Interviewer: The target is a DUF3820 family protein from Flavobacteriaceae, and the binder is a nanobody. Residues are numbered sequentially along each chain.
Target sequence: MYNQHHKGKLLELAHYKMPFGKYKGRYLVDLPIAYLVWFRQKGYPPGKLGEHMQTMLDVKSDGLEPLIRKLQKEFPL
Starting nanobody, the first parent sequence: QVQLQESGGGLVQAGGSLRLSCAASGSNSRITKLTWYRQAPGKQREWVATMILSISFDYASSVEGRFTLSRDNAKNTVYLQMNSLKPEDTAVYYCNLEKRRTHYWGQGTQVTVSS

Modelled complex:
Amino acid sequence: MYNQHHKGKLLELAHYKMPFGKYKGRYLVDLPIAYLVWFRQKGYPPGKLGEHMQTMLDVKSDGLEPLIRKLQKEFPL
Amino acid sequence: QVQLQESGGGLVQAGGSLRLSCAASGSNSRITKLTWYRQAPGKQREWVATMILSISFDYASSVEGRFTLSRDNAKNTVYLQMNSLKPEDTAVYYCNLEKRRTHYWGQGTQVTVSS
């Protein structure tokens, strides 16, 4: 069962936007998987961005996008 | 090929604690959705706890407050900390990793709680 603390961490991921590059301004869930794979191969950015990109690749690789999209819909910014 | 190894089971007196480990190895073995189940002799397999993306943790009502999931990303390992153990917790504990729609299972680790 989710609680509000755990929802807060998932919501941060769900609403995180790419701050630079080809897809600046897009939610991470909207990045192509190949773009995330490229960062995995070359090195993720430091900090929260890199952590979120790594998690989002896991999301896309394991079919968990519906969870992220449900959170965006239920808890819009 | 993903392989899972459970460990940390054993014999413990009621009220005691054990920490189970589920380590994943092999290509594409990164743990993203991992579930612990348990099966006592003569009973059906029972859901115990699920971790999703190291952010979402859910527990069966029979163990909530006593069992805690945690993760070590560097070791690609999930832990089930079991406190305040009861004889009713006696079972073989299995971890299950879900990747896309494929489920990988370990061989299980025996937990025995004596009264």
Every structure and every effect on binding discussed here comes from computation, not from a laboratory measurement. The first design combines p.Ile55Leu and p.Asp58Glu in CDR2 with p.Lys99Arg in CDR3. What do the old residues touch?

Designer: Ile55 rests on the target's Leu10. Asp58 hydrogen-bonds to the backbone of the target's Met1 and sits against that residue, while Lys99 contacts the target's Asp62 and forms a salt bridge with it. The trio is predicted to be tolerated, with no real change, so the parent sequence stays. Leu55 reaches Lys9, Leu10 and Leu13, and Arg99 keeps the salt bridge, but Glu58 loses steady contact. Perhaps the gain at 55 offsets the loss at 58.

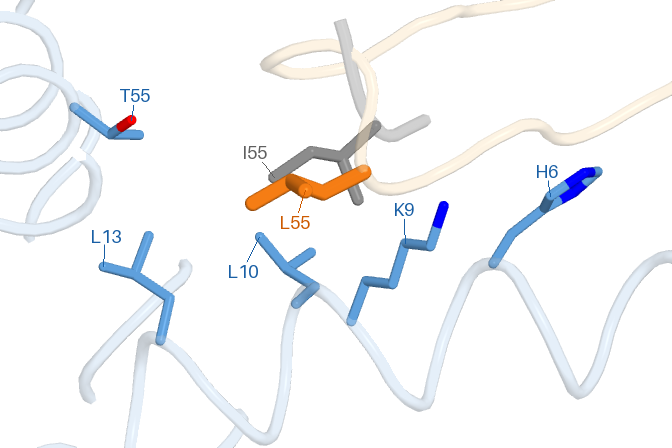
p.Ile55Leu, with the old side chain in gray, the new one in orange and target residues including Lys9, Leu10 and Leu13 in blue. Dashes in these pictures mark polar contacts in a single prediction; the text counts only contacts that most of the models share.

Interviewer: Now p.Asp58Glu alone, starting from that same hydrogen bond to Met1. What happens?

Designer: It is predicted to be tolerated, and the parent sequence is unchanged. Glu58 bonds to the backbone of both Met1 and Tyr2 and touches both residues. Binder Arg100 also gains a backbone-to-backbone hydrogen bond with the target's Asp62. Both side chains are acidic, which may be why the swap matters little here.

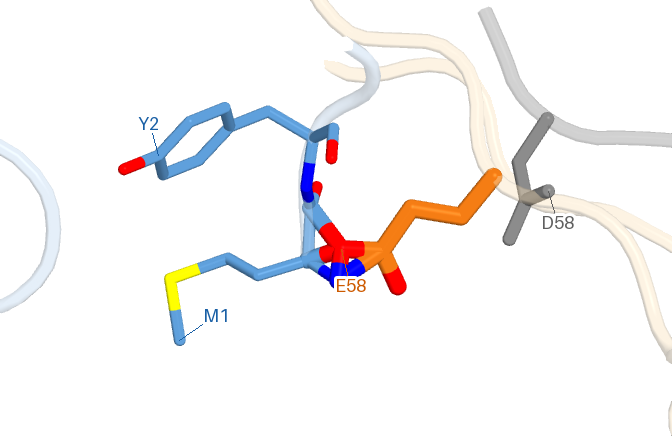
p.Asp58Glu beside the target's Met1 and Tyr2.

Interviewer: And p.Ile55Leu alone, where isoleucine touches only the target's Leu10?

Designer: This mutation is predicted to be advantageous, and it is carried forward into the parent sequence. Leu55 contacts Lys9 as well as Leu10. Elsewhere, binder Phe57 lets go of His6 and Asp58 of Met1, losses the model seems to forgive. Leucine is as greasy as isoleucine but differently branched, and that shape probably suits this patch better.

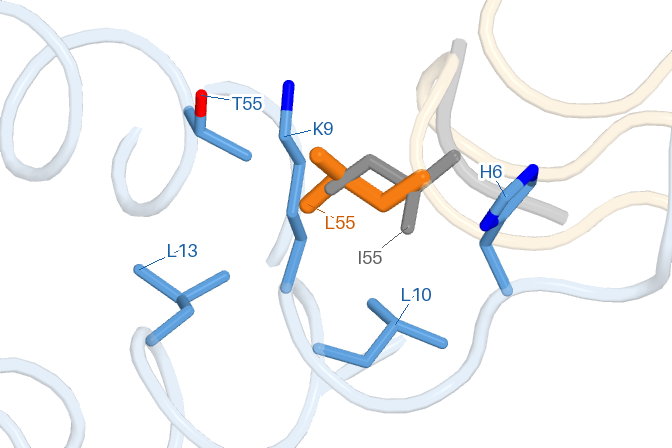
p.Ile55Leu beside target residues including His6, Lys9 and Leu10.

Interviewer: Back to position 58 with p.Asp58Asn. What does the aspartate do in the new parent sequence?

Designer: It now lies against the target's His5. Predicted binding is essentially unchanged with asparagine, so the mutation is not adopted. Asn58 only grazes Tyr2. Aspartate has no salt bridge here, so giving up its charge may cost little.

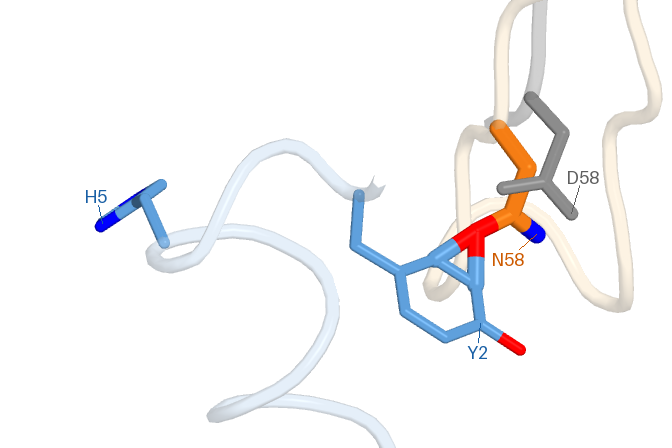
p.Asp58Asn beside the target's Tyr2 and His5.

Interviewer: The next design puts an acid at 55, p.Leu55Asp, in place of the leucine that covers Lys9 and Leu10.

Designer: The design is less likely to bind, by the model, and the parent sequence stands. Asp55 has no reliable predicted placement, so there are no new contacts to read. A plausible reason is that a charged side chain is a poor partner for the greasy Leu10.

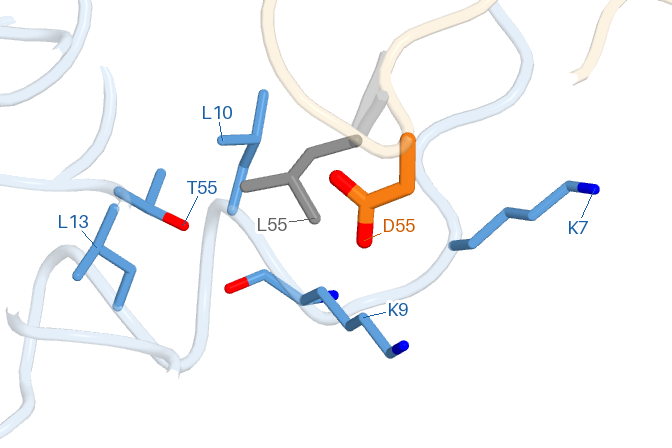
p.Leu55Asp beside target residues including Lys9, Leu10 and Leu13.

Interviewer: Then three together: p.Leu55Ile, p.Asp58Glu and p.Lys99Ser. Leu55 covers Lys9 and Leu10, Asp58 leans on His5, and Lys99 touches and salt-bridges Asp62.

Designer: Predicted binding is weaker, and none of the three is kept. The model can't place the new side chains with confidence. Serine has no charge to offer Asp62, which may contribute, and isoleucine already looks inferior to leucine at 55. The trio doesn't divide the blame.

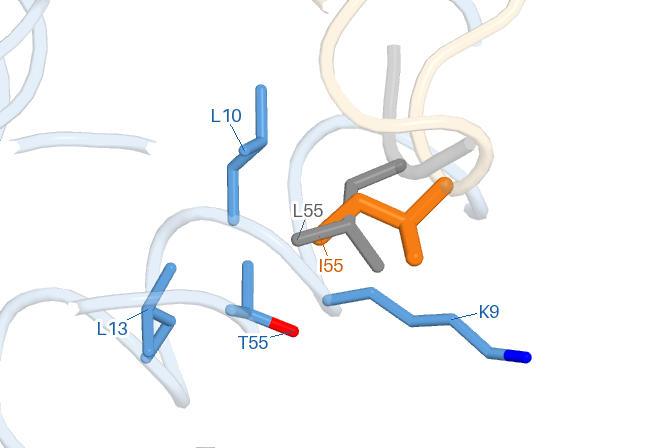
p.Leu55Ile beside the target's Lys9, Leu10, Leu13 and Thr55.

Interviewer: Another CDR2 set: p.Ile52Tyr, p.Phe57Ile and p.Tyr59Phe. What is at stake?

Designer: Ile52 touches the target's Leu67, Phe57 just reaches His6, and Tyr59 has no steady contact. Together the mutations are predicted to be highly damaging, and the parent sequence stays. None of the replacements settles into a trustworthy position. Tyrosine's extra bulk at 52 may be hard to fit, though the combination can't confirm it.

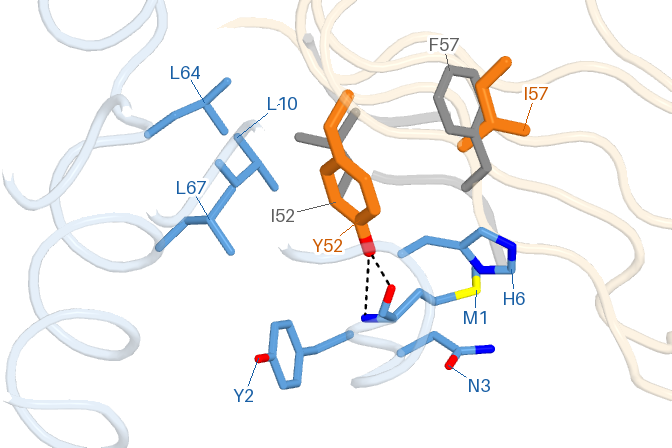
p.Ile52Tyr and p.Phe57Ile beside target residues including His6, Leu10 and Leu67.

Interviewer: What about p.Arg30Asn and p.Thr32Ile in CDR1, joined by p.Leu55Met?

Designer: Arg30 contacts and salt-bridges the target's Asp58. Thr32 touches Asp58 and Asp62 and hydrogen-bonds to Asp62, while Leu55 covers Lys9 and Leu10. The modelled interface deteriorates, so all three are dropped. The new contacts are too uncertain to describe. Asparagine and isoleucine both remove polar or charged features facing two aspartates, a possible cause that this design can't isolate.

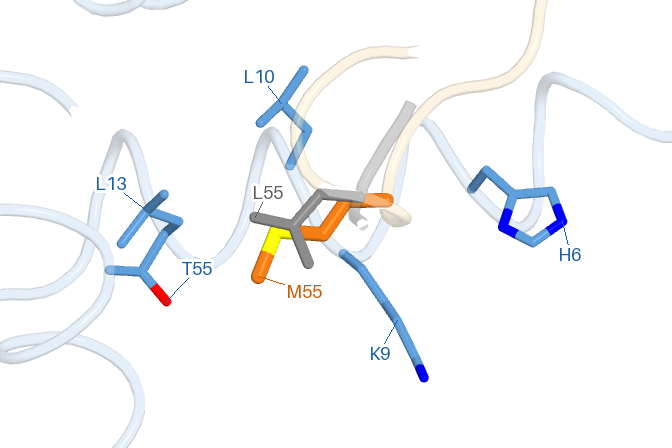
p.Leu55Met beside target residues including Lys9, Leu10 and Leu13.

Interviewer: Position 32 again, by itself: p.Thr32Asn, replacing the threonine that bonds to Asp62.

Designer: Predicted binding is stronger, and Asn32 joins Leu55 in the parent sequence. Yet the contacts are the same as before: Asp58 and Asp62, with the hydrogen bond to Asp62. They don't explain the gain.

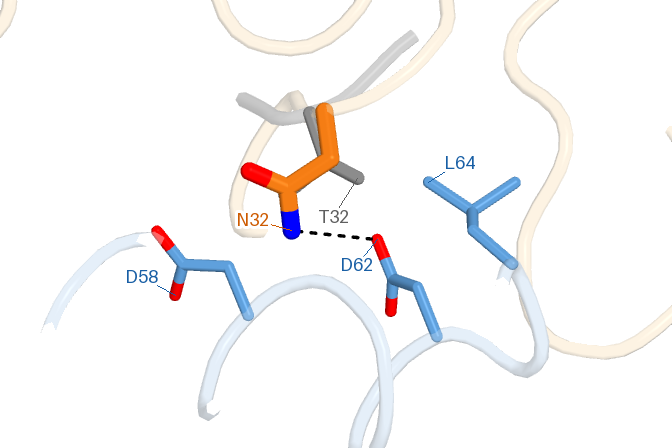
p.Thr32Asn beside the target's Asp58, Asp62 and Leu64.

Interviewer: Now p.Asn32Gly, which strips that side chain away.

Designer: The model finds this design much less likely to bind, and Asn32 remains. Gly32 merely brushes Asp62 and Leu64, and binder Arg100 loses its packing against Asp62. With no side chain, glycine can't replace asparagine's polar contact, which probably accounts for part of the fall.

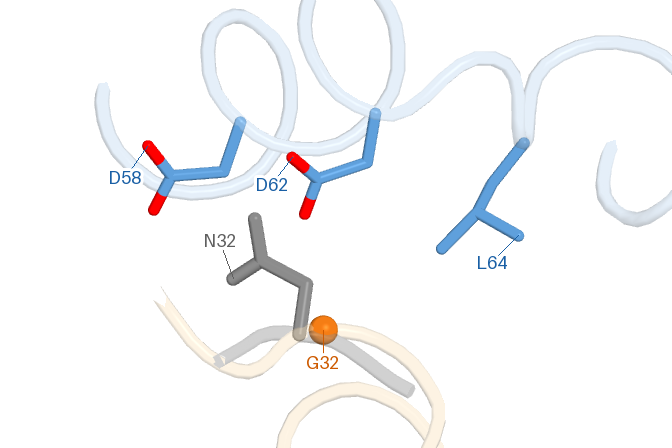
p.Asn32Gly beside the target's Asp58, Asp62 and Leu64.

Interviewer: Next, one mutation in each CDR: p.Lys33Ser, p.Ile52Pro and p.Glu98Gly.

Designer: Lys33 lightly touches the target's Leu64, Ile52 contacts Leu67, and Glu98 skims Asp62. As a group the changes are predicted to be severely damaging, and the parent sequence holds. No new side chain has a dependable placement. Proline restricts the backbone and glycine loosens it, so either could disturb a loop, but the effects can't be separated.

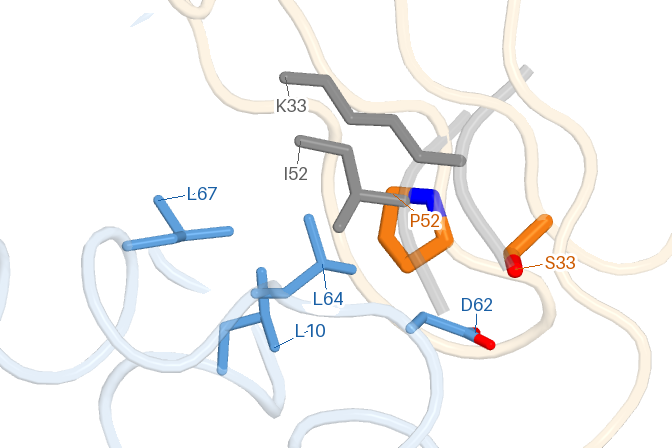
p.Lys33Ser and p.Ile52Pro beside the target's Leu10, Asp62, Leu64 and Leu67.

Interviewer: p.Leu55Met returns, this time alone. Leucine still covers Lys9 and Leu10.

Designer: It is predicted to be tolerated, with no clear gain, so leucine stays. Met55 touches Lys9, Leu10, Leu13 and Thr55. Methionine is also hydrophobic, which fits its acceptance, but the wider contact brings no predicted advantage.

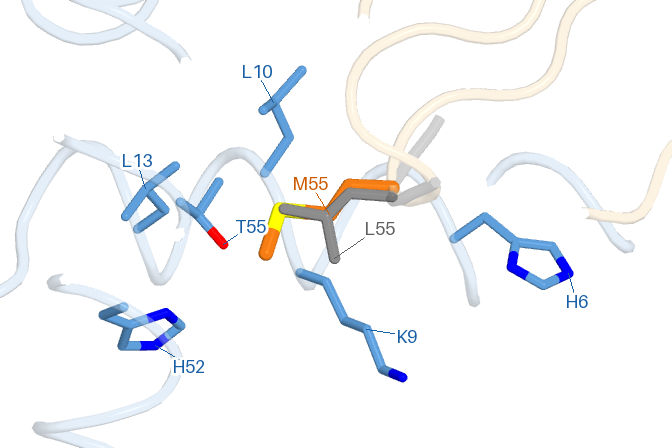
p.Leu55Met beside target residues including Lys9, Leu10, Leu13 and Thr55.

Interviewer: And p.Arg30His, at the arginine that salt-bridges Asp58?

Designer: The model sees little difference, and the parent sequence keeps Arg30. His30 only skims Asp58 and Asp62, without the salt bridge. That bridge may therefore contribute less than its charges suggest.

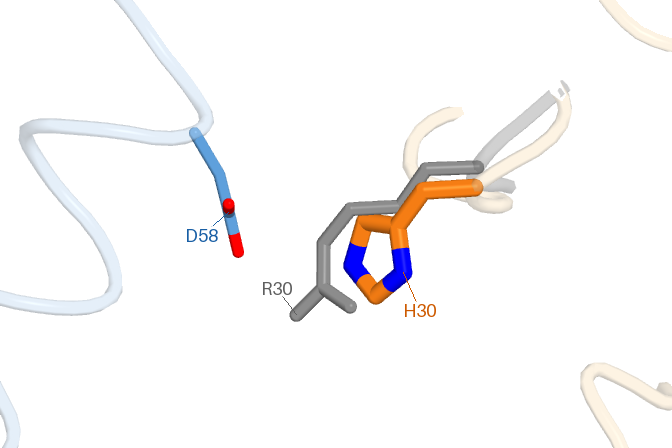
p.Arg30His beside the target's Asp58.

Interviewer: The next design joins p.Lys33Leu in CDR1 to p.Ser54Gly and p.Asp58Glu in CDR2. What are the starting contacts?

Designer: Slight ones: Lys33 grazes Leu64, Ser54 has no steady contact, and Asp58 brushes Asn3 and Lys7. The modelled interface improves greatly, and all three mutations enter the parent sequence. Glu58 forms a salt bridge with the target's Lys7, and binder Ile52 gains contact with Leu10. Leu33 still only grazes Leu64, Gly54 touches nothing steadily, and Lys99 stops packing on Asp62. The new pairing of opposite charges may help, but the credit belongs to the trio.

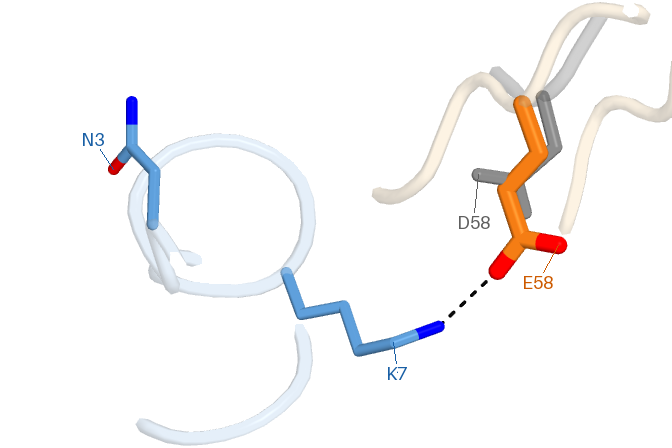
p.Asp58Glu beside the target's Asn3 and Lys7.

Interviewer: Then p.Leu53Trp, p.Glu58Gln and p.Arg100Ser. What do those three residues hold?

Designer: Leu53 packs among Thr55, Val59 and Leu64, and Glu58 has its salt bridge with Lys7. Arg100 bonds to the backbone of Ser61, and also contacts Asp62 and bonds to it backbone to backbone. Predicted binding is far weaker, and nothing is adopted. The replacements have no confident placement. Tryptophan is much bulkier, glutamine lacks the charge for Lys7, and serine is shorter and neutral; any of these could matter.

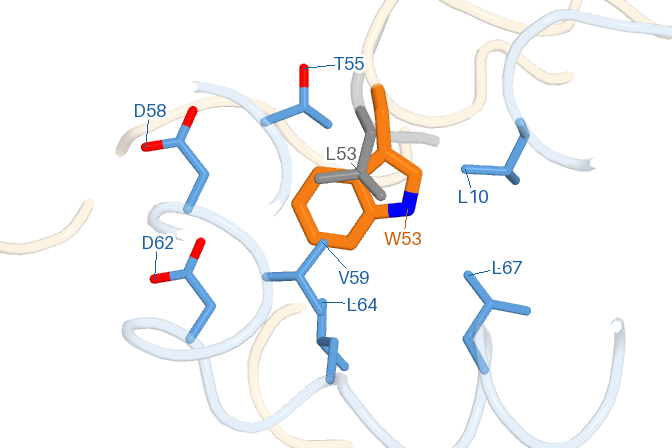
p.Leu53Trp beside target residues including Thr55, Val59 and Leu64.

Interviewer: In CDR3, p.Arg101Gly replaces an arginine with no steady contact on the target.

Designer: It is predicted to be neutral, and the parent sequence keeps its arginine. Gly101 makes no steady contact either, consistent with a side chain that adds little to the interface.

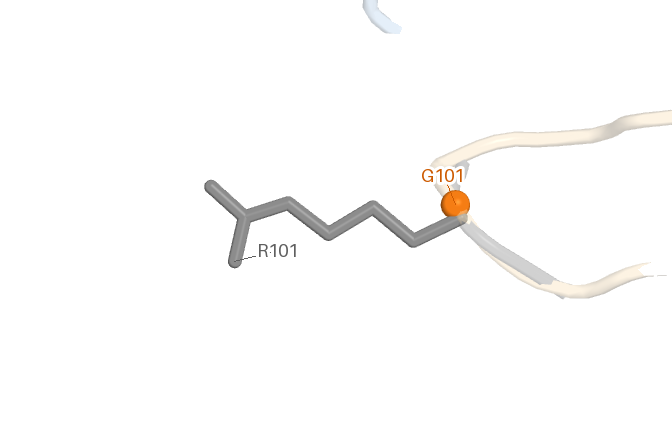
p.Arg101Gly, with no target residue close enough to be drawn.

Interviewer: Its neighbor next, p.Thr102Val, also without steady contact.

Designer: Again the change is tolerated, by prediction, and not carried forward. Val102 stays clear of the target, though binder Lys99 regains packing on Asp62. That small shift makes no evident difference.

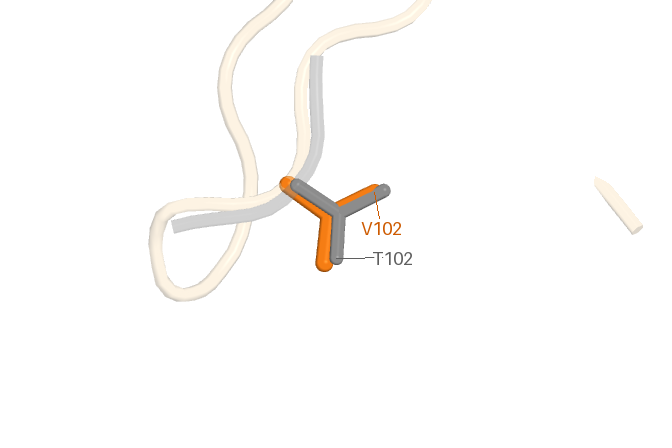
p.Thr102Val, with no target residue close enough to be drawn.

Interviewer: Finally, p.Asn32His, at the asparagine that touches Asp58 and Asp62 and bonds to Asp62.

Designer: The mutation is predicted to be strongly damaging, so Asn32 is retained. His32 keeps all those contacts, but Arg30 loses its salt bridge with Asp58. Since p.Arg30His also gives up that bridge at little predicted cost, the contacts don't fully explain the drop. Histidine's larger ring may be harder to accommodate.

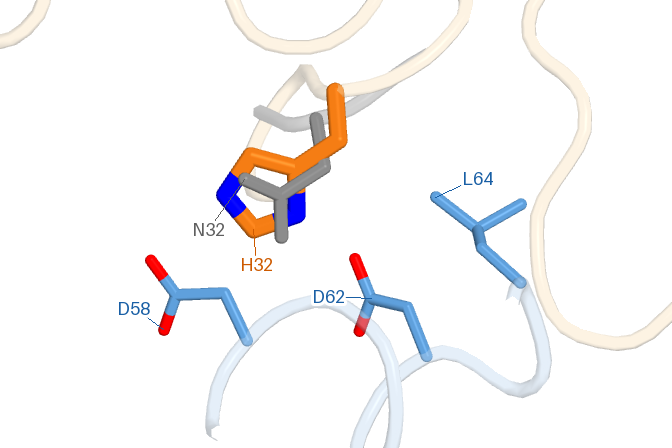
p.Asn32His beside the target's Asp58, Asp62 and Leu64.

Interviewer: Which design finishes best?

Designer: The last parent sequence: the starting nanobody with p.Thr32Asn, p.Lys33Leu, p.Ser54Gly, p.Ile55Leu and p.Asp58Glu. Its predicted binding is far stronger than the start's.
Final nanobody: QVQLQESGGGLVQAGGSLRLSCAASGSNSRINLLTWYRQAPGKQREWVATMILGLSFEYASSVEGRFTLSRDNAKNTVYLQMNSLKPEDTAVYYCNLEKRRTHYWGQGTQVTVSS

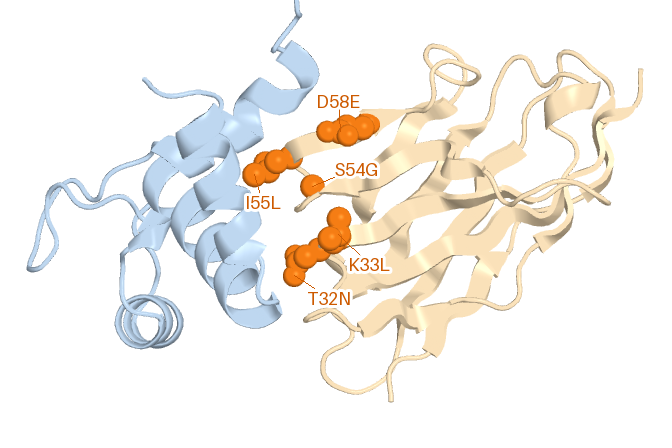
The whole final complex, with the target in pale blue, the nanobody in pale orange and the side chains that differ from the start as orange spheres.

Interviewer: So what does this target want from a binder?

Designer: The predictions favor a greasy center flanked by charge. At 55, leucine suits Lys9, Leu10 and Leu13; methionine is tolerated, isoleucine is weaker and aspartate is disfavored. Hydrophobic Ile52 and Leu53 cover Leu10, Leu67, Thr55, Val59 and Leu64. Changes there appear only in failed combinations, so caution is wiser than a firm rule.

At 32, the choice is narrow: asparagine beats threonine, while glycine and histidine are much worse, so polarity alone isn't enough. Around the target's Asp58 and Asp62, basic Arg30, Lys99 and Arg100 make sensible partners, although Arg30 can become histidine at little predicted cost. Glu58 can pair with Lys7, but its separate value in the final design is untested. Positions 101 and 102 tolerate the changes tried. Above all, avoid putting an acid against Leu10 or emptying position 32.